Side-chain recognition between a nanobody and VapC

The target was the tRNA(fMet)-specific endonuclease VapC: MYLVDTNVWLELLLLQERATEVRRFLQSVDADQLTMTEFALNSIGLITSKLRKEEVFEAFISDILEDSAVRRICLSAFDHAYQYVAAERNGLVLVSFDADFDKTDMKRKTPADLLESGFL

The starting binder was a nanobody, numbered sequentially along its chain: QVQLQESGGGLVQAGGSLRLSCAASGSISRLDLMGWYRQAPGKQRELLASIIASVTTKYADSVKDRFTISRDNAKNTVYLQINSLKPEDTAVYYCNSETMFPSPDGYEYWGQGTQVTVSS

Modelled complex:
């Protein structure tokens, strides 16, 4: 079970530099192994709206809410620690490009880490 | 099952333009990555442009000033407008789609290609 952070989703949805890495990771796991927080969903919505790419967010909601087994987590806490707390409390592997998590006792993984290590 | 069919290739004089079409049949999500590639004789296949939905695009540096990718979701068709054509643009042009999540048939589909030939 993996908690996929906002920046991983955005790399894919905005065709950023690491989009291929993300796409290979998502193609290597069943959707029911993927989790996201409502915070991450809201953040994707805000960022895609600021970029005038609302169609991408609409399609993302449709595929996540209606057509996939990707799970959502709701937490009462907020701030930068939200993803850390969600992963720890639910026994999830945090998948993120944010190296600031390396300052914690949480051992984050990148999509490349998982593809190379045989975790998948 | 997804099937992709390219059209619009042909012989054109240098400086000319063509509009390539890729009609998709079967079930394609707006979040599936659609792309155009080309392969010249003796060279590796190269990515030219990618699109998610109708709004998120990315181009190879070599073509970003001359090529435009677009998508008509109602017609389930992806286009590549290729302008200011040069003899070095001579190649077979391929349409590709990649799923966001795994499917029973794999994650990737290719068209059969359309020949573009640019004469001097």
């Amino acid at each position: 079970m993996y908690l996929v952070d906002t920046n991983v989703w955005l790399e894919l949805l905005l065709l950023q530099e690491r989009a291929t890495e993300v796409r290979r990771f998502l193609q290597s796991v069943d959707a029911d192994q993927l989790t996201m927080t409502e915070f991450a969903l809201n953040s994707i919505g805000l960022i895609t709206s600021k970029l005038r790419k609302e169609e991408v967010f609409e399609a993302f909601i449709s595929d996540i809410l209606e057509d996939s087994a990707v799970r959502r987590i709701c937490l009462s806490a907020f701030d930068h620690a939200y993803q850390y707390v969600a992963a720890e409390r639910n026994g999830l592997v945090l998948v993120s490009f944010d190296a600031d998590f390396d300052k914690t006792d949480m051992k984050r993984k990148t999509p490349a880490d998982l593809l190379e290590s045989g975790f998948l | 099952q997804v099937q992709l069919q390219e059209s619009g290739g042909g012989l054109v004089q240098a400086g000319g333009s063509l509009r390539l079409s890729c009609a998709a049949s079967g079930s394609i999500s707006r979040l599936d990555l659609m792309g155009w590639y080309r392969q010249a004789p003796g060279k590796q296949r190269e990515l030219l442009a990618s699109i998610i939905a109708s709004v998120t695009t990315k181009y190879a540096d070599s073509v970003k000033d001359r090529f435009t990718i677009s998508r008509d979701n109602a017609k389930n068709t992806v286009y590549l407008q290729i302008n200011s054509l040069k003899p070095e643009d001579t190649a077979v042009y391929y349409c590709n789609s990649e799923t966001m999540f795994p499917s029973p048939d794999g994650y990737e589909y290719w068209g059969q290609g359309t020949q573009v030939t640019v004469s001097s």

All structures and binding effects described here were computed, not measured.

A variant with p.Leu31Phe and p.Phe101Tyr was built from the starting nanobody and was predicted to be a far weaker binder. Binder Leu31 in CDR1 had rested against target Leu13, Ala59, Phe60 and Asp63, and Phe101 in CDR3 against target Ala31, Leu34, Ile64 and Val70. Extra bulk or a hydroxyl may have disturbed these largely nonpolar sites, but no reliable complex emerged to show how.

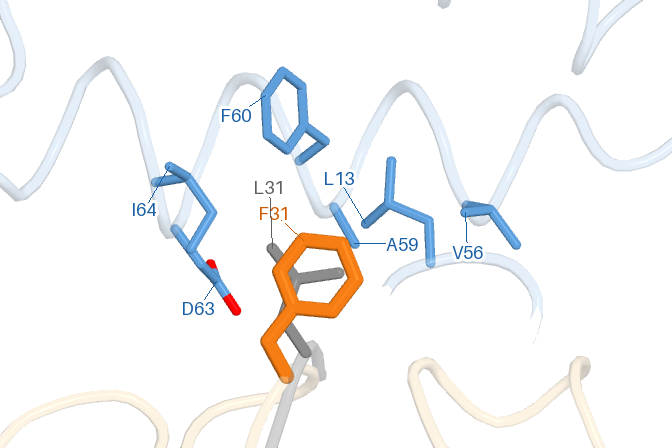
The p.Leu31Phe site near target Leu13, Ala59, Phe60 and Asp63, with the old side chain gray, the new one orange and target residues blue. Here and below, any dashes link polar atoms that lie close in one sampled model; the description keeps to bonds found in a majority of the models.

With p.Ile51Val and p.Glu98Tyr, the modelled complex was looser than with the starting design, which remained the current lead. Either residue at binder position 51 only grazed target Leu15. Tyr98 kept contact with target Arg23 and added a backbone hydrogen bond to it, but lacked the glutamate's salt bridge to target Arg24, plausibly the costlier change.

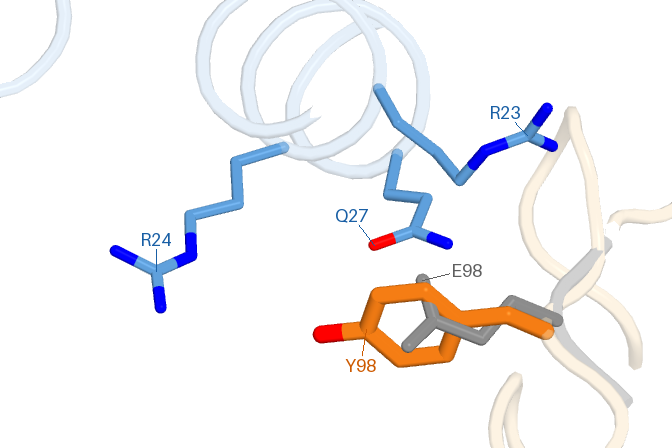
The p.Glu98Tyr mutation beside target Arg23, Arg24 and Gln27.

Checked computationally, p.Ser29Leu made little difference to binding and was not kept. In CDR1, the serine's hydrogen bond to target Asp63 gave way to simple packing. The backbones of binder Arg30 and Leu31 gained hydrogen bonds to that aspartate, which may have compensated.

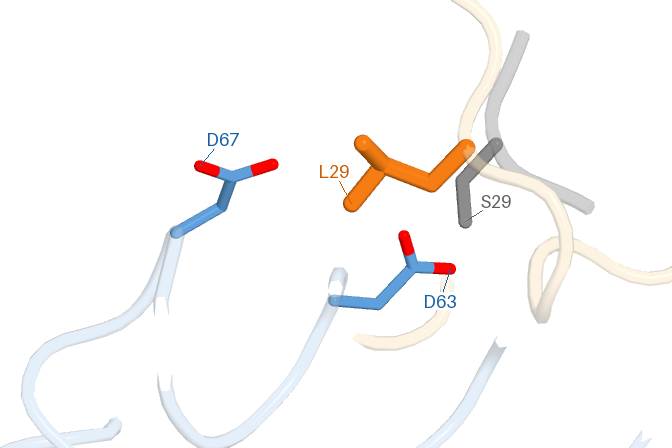
The p.Ser29Leu mutation near target Asp63 and Asp67.

When p.Arg30Ser with p.Val55Ala was set against the current lead, its predicted binding was inferior. Binder Ser30 scarcely reached target Ala59, where the arginine had lain. In CDR2, Ala55 made a backbone hydrogen bond to target Lys53 but gave up the valine's packing against target Lys53, Glu55 and Val56. Both truncations probably sacrificed useful surface.

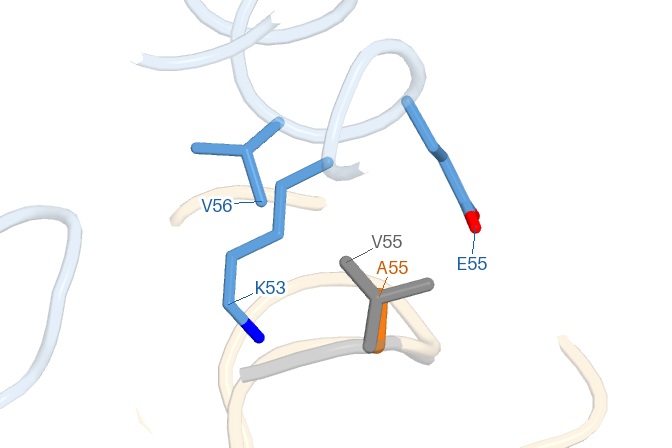
The p.Val55Ala mutation near target Lys53, Glu55 and Val56.

The p.Ile52Tyr variant, built from the current lead, was predicted to bind far more weakly. Binder Ile52 in CDR2 had made a nonpolar contact with target Leu15. The variant could not be placed reliably on the target, so crowding by the larger ring was only a possible explanation.

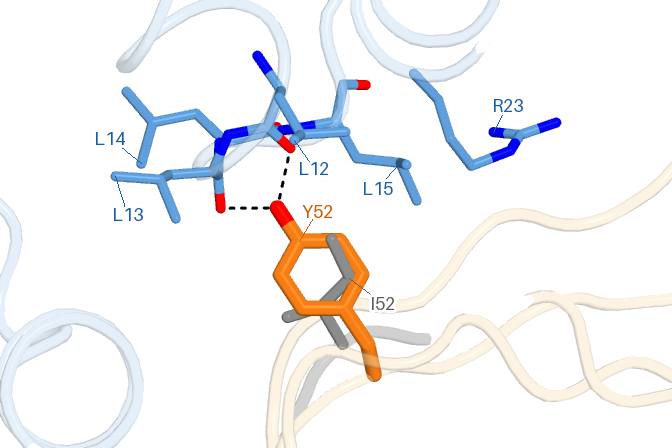
The p.Ile52Tyr site near target Leu13, Leu14 and Leu15.

The complex bearing p.Arg30Glu was expected to be looser than that of the current lead. Binder Arg30 had packed against target Ala59, whereas the glutamate lay close to target Glu55. Repulsion between like charges on this acidic helix was a likely cause.

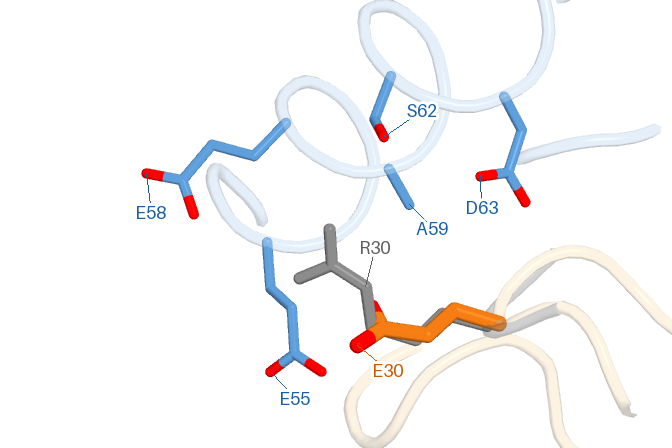
The p.Arg30Glu mutation near target Glu55, Glu58, Ala59 and Asp63.

In silico, p.Ser29Tyr with p.Lys58Leu looked about even with the current lead and was set aside. Binder Tyr29 leaned on target Asp63 instead of hydrogen bonding to it, while Leu58 retained little of the lysine's contact with target Leu15. New hydrogen bonds from binder Arg30 and Leu31 may have balanced CDR2 contacts lost at target Lys53 and Glu55.

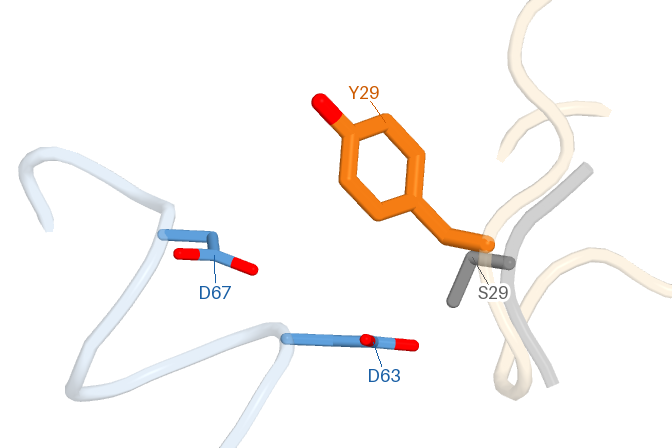
The p.Ser29Tyr mutation near target Asp63 and Asp67.

Set against the current lead, p.Thr56Val with p.Lys58Arg showed superior predicted binding, and both mutations were carried forward. Binder Val56 gave up the threonine's hydrogen bond to the target Leu13 backbone, but kept its packing on target Leu14 and Leu15 and reached target Lys53. Binder Arg58 still lay against target Leu15, and added contact with target Glu17 and hydrogen bonds to the backbone of target Leu15 and Gln16. A nonpolar side chain among leucines, or a guanidinium beside a loop backbone, could each have helped.

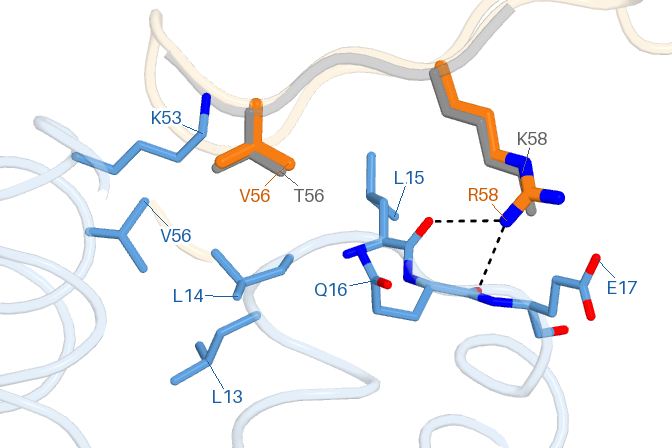
The p.Thr56Val and p.Lys58Arg mutations near target Leu13 to Glu17 and Lys53.

A variant adding p.Val55Phe and p.Tyr107Trp to the new lead was predicted to be a much weaker binder. Binder Phe55 still touched target Lys53 and Glu55 but lost the backbone hydrogen bond to Lys53, while Trp107 in CDR3 spread from target Gln27 to Arg24. Binder Val56 and Arg58 each lost a contact, suggesting that the added bulk unsettled CDR2.

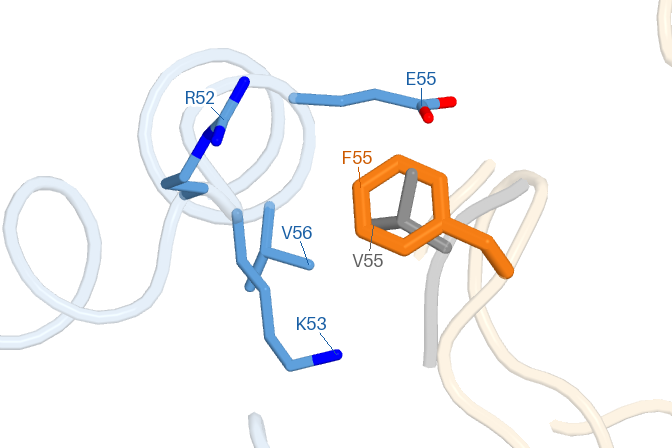
The p.Val55Phe mutation near target Lys53, Glu55 and Val56.

With p.Ala53Tyr and p.Arg58Tyr, the modelled complex was far looser than with the current lead. Binder Tyr53 met target Glu55 as the alanine had, but neighboring Ser54 lost its hydrogen bonds to that glutamate. Binder Tyr58 only brushed target Leu15 and made none of the arginine's bonds to the target backbone. Either polar loss could have contributed.

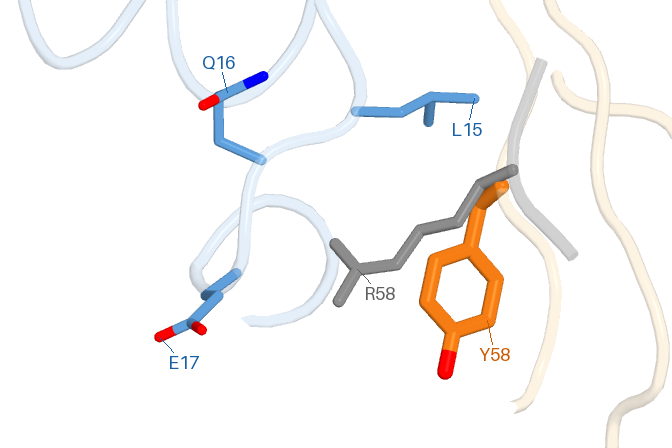
The p.Arg58Tyr mutation near target Leu15, Gln16 and Glu17.

Checked computationally, p.Ser54His looked like a step down in binding. Binder Ser54 had held target Glu55 through both side-chain and backbone hydrogen bonds. Histidine bonded and packed through its side chain but lost the backbone link, suggesting that the small serine let CDR2 sit more favorably against the carboxylate.

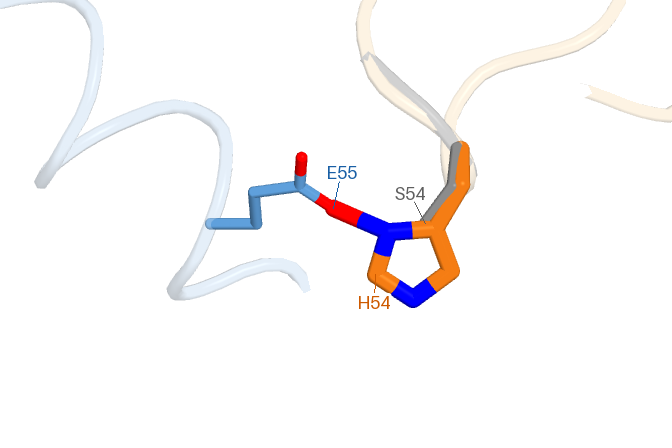
The p.Ser54His mutation beside target Glu55.

Compared with the current lead, p.Leu31Phe with p.Tyr107Phe had greatly inferior predicted binding. Binder Phe31 kept the leucine's contacts with target Leu13, Ala59, Phe60 and Ile64 and also reached target Val56, while Phe107 stayed on target Gln27. Binder Arg30 gained a salt bridge to target Asp63, but binder Val55 and Val56 stopped packing on target Lys53. The ring at position 31 may have displaced nearby CDR2, although its effect was not isolated.

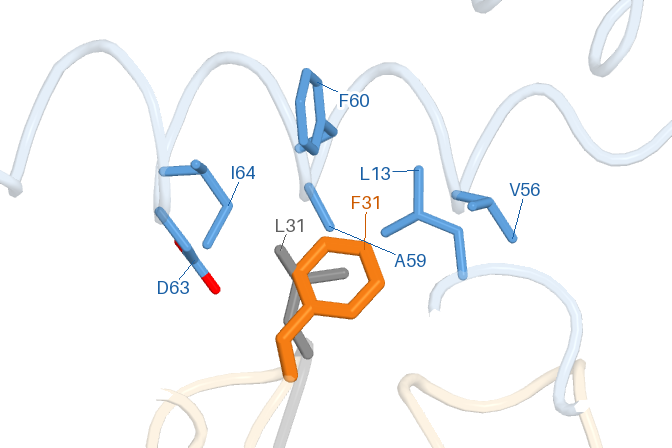
The p.Leu31Phe mutation among target Leu13, Val56, Ala59, Phe60 and Ile64.

The p.Leu31Lys variant was built from the current lead and was predicted to be the weaker binder. The lysine formed a salt bridge with target Asp63 and stayed against target Ala59, but abandoned target Leu13, Phe60 and Ile64. The ion pair apparently could not repay the loss of hydrophobic packing.

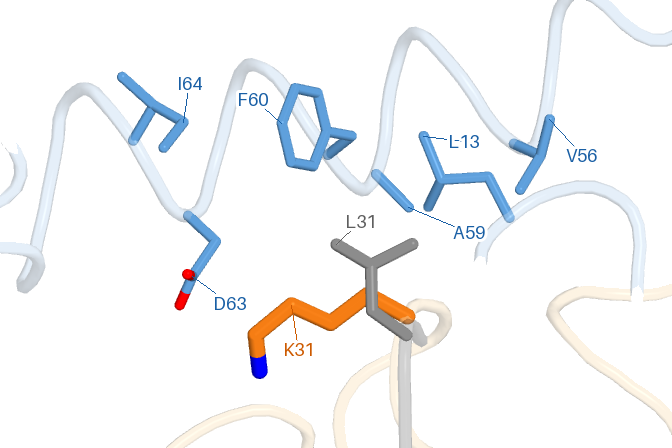
The p.Leu31Lys mutation near target Leu13, Phe60, Asp63 and Ile64.

The complex bearing p.Pro102Lys was expected to be tighter, and this variant became the current lead. Binder Pro102 in CDR3 had simply rested on target Gln27. Lysine kept that contact, extended to target Val29 and Asp30, formed a salt bridge with Asp30, and made a main-chain hydrogen bond with target Leu26. Both its charge and its backbone NH, which proline lacks, probably helped.

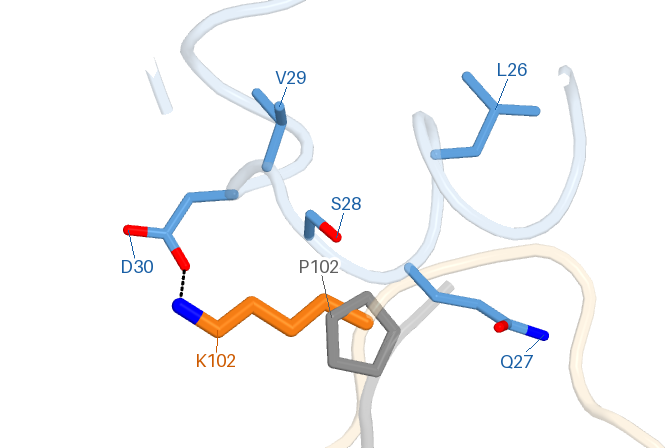
The p.Pro102Lys mutation along target Leu26 to Asp30.

In silico, p.Ser50Gln with p.Tyr107Thr looked like an improvement in binding, and both mutations joined the current lead. Binder Gln50 in CDR2 had only slight contact with target Leu15, like the serine, and Thr107 lay against target Gln27, like the tyrosine. The contacts did not explain the gain.

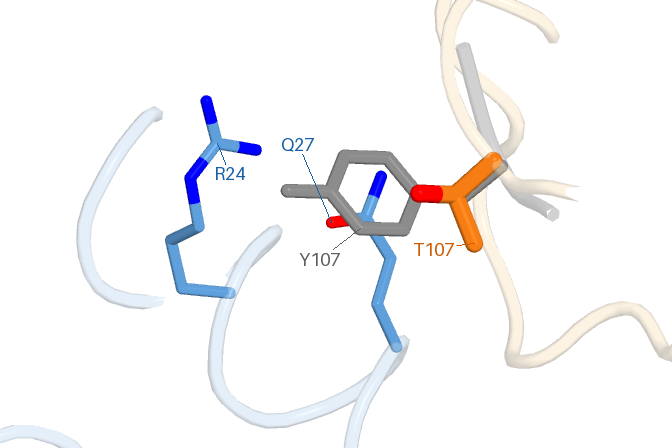
The p.Tyr107Thr mutation near target Arg24 and Gln27.

When p.Val56Tyr with p.Phe101Tyr was set against that lead, its predicted binding was far inferior. Binder Tyr56 kept the valine's partners and added target Val56, but binder Val55 lost its backbone bond to target Lys53. Binder Tyr101 largely left the pocket of target Trp9, Leu26, Leu34, Ile64 and Val70 that phenylalanine had filled, perhaps because burying a hydroxyl there was costly.

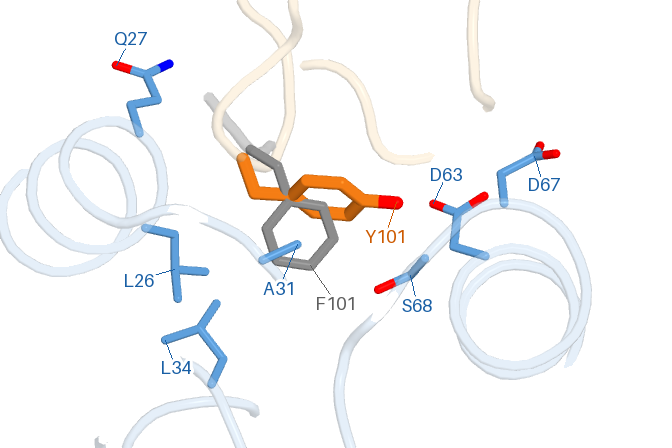
The p.Phe101Tyr mutation near target Leu26, Gln27, Leu34, Asp63 and Ser68.

A variant built from the current lead with p.Leu33Met and p.Val56Leu was predicted to bind much more weakly. Binder Met33 in CDR1 kept contact with target Arg23, and binder Leu56 touched target Leu14, Lys53 and Val56, but both lost target Leu15. Binder Ile52 also parted from target Leu13. Shape, and not hydrophobicity alone, seemed to matter around these leucines.

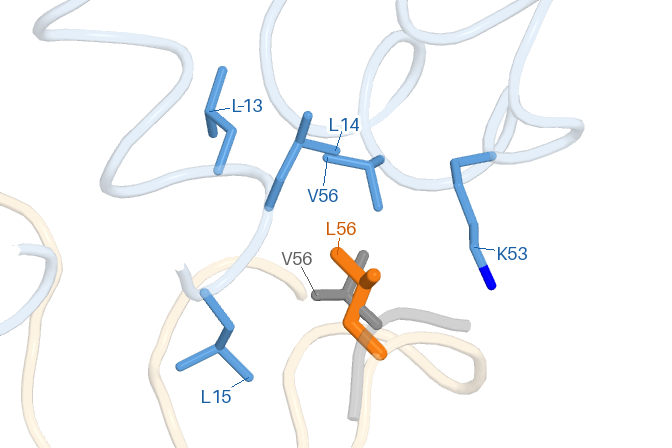
The p.Val56Leu mutation near target Leu13, Leu14, Leu15, Lys53 and Val56.

With p.Arg58Lys and p.Thr107Asn, the modelled complex was about as tight as with the current lead, which was retained. Binder Lys58 still lay on target Leu15 without the arginine's hydrogen bond to the target Gln16 backbone, and Asn107 remained against target Gln27. That bond therefore appeared dispensable, at least in this pairing.

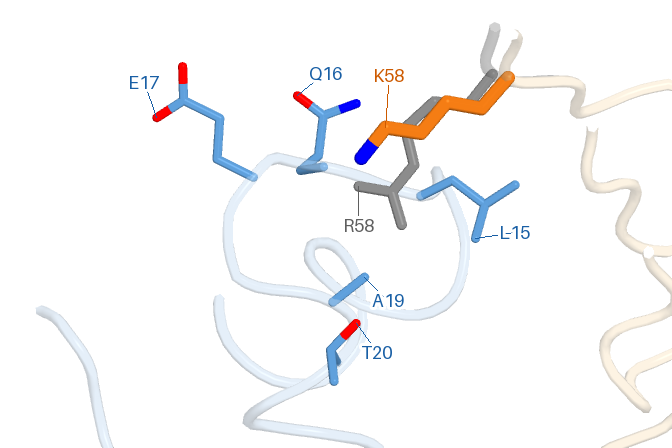
The p.Arg58Lys mutation near target Leu15, Gln16 and Glu17.

Checked computationally, p.Leu33Phe with p.Phe101Tyr looked like a setback for binding. Binder Phe33 traded target Leu15 for Leu12 while staying on target Arg23. Binder Tyr101 kept part of its pocket and hydrogen bonded to target Asp63, which may have eased the hydroxyl's cost, but lost target Leu26 and Ile64. Binder Glu98 and Thr99 also lost polar links to target Arg24 and Arg23, respectively.

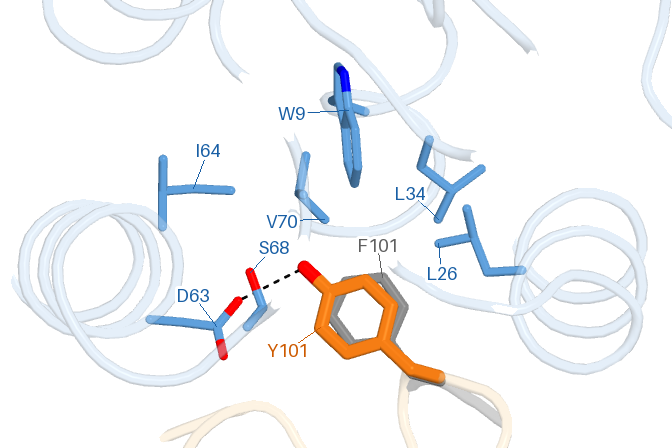
The p.Phe101Tyr mutation among target Trp9, Leu34, Asp63, Ile64 and Val70.

The best design overall carried p.Ser50Gln, p.Thr56Val, p.Lys58Arg, p.Pro102Lys and p.Tyr107Thr. It had a confidently modelled interface and was predicted to bind far better than the starting nanobody: QVQLQESGGGLVQAGGSLRLSCAASGSISRLDLMGWYRQAPGKQRELLAQIIASVVTRYADSVKDRFTISRDNAKNTVYLQINSLKPEDTAVYYCNSETMFKSPDGTEYWGQGTQVTVSS

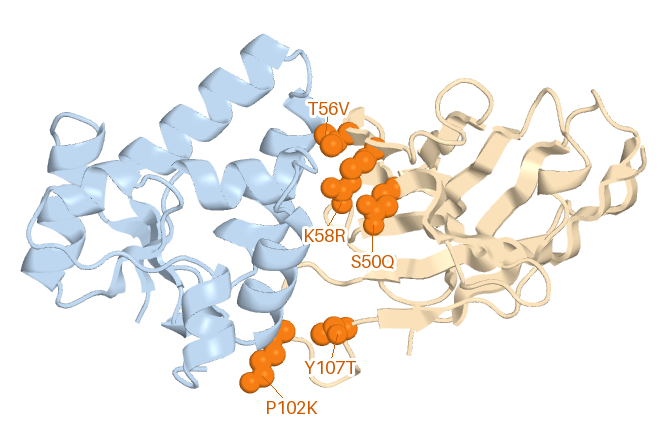
The whole final complex, with the target pale blue, the binder pale orange and side chains that differ from the start as orange spheres.

For this target, the predictions favored a closely fitted nonpolar core. Binder Leu31 covered target Leu13, Ala59, Phe60 and Ile64, while binder Met100 and Phe101 occupied the surface around target Trp9, Leu26 and Ile64. Binder Leu33, Ile52 and Val56 enclosed target Leu15, with binder Val55 against target Lys53 and Glu55.

Around that core, the predictions favored complementary polar groups on the binder: Arg30 facing target Glu58 and Asp63, a small Ser54 bonding to target Glu55, Glu98 pairing with target Arg24, and Lys102 reaching target Asp30 and the Leu26 backbone. Arginine or lysine suited binder position 58, a small polar residue suited 107, and 29 was tolerant. Gln50 was retained without a clear role.

The predictions disfavored a negative charge at binder position 30, lysine at 31, histidine at 54 and tyrosine at 52. Variants with phenylalanine at 31, tyrosine at 101, or larger residues at 53, 55 or 56 also fared poorly, though always alongside a second mutation. New contacts were generally not worth having when they came at the expense of the core's fit.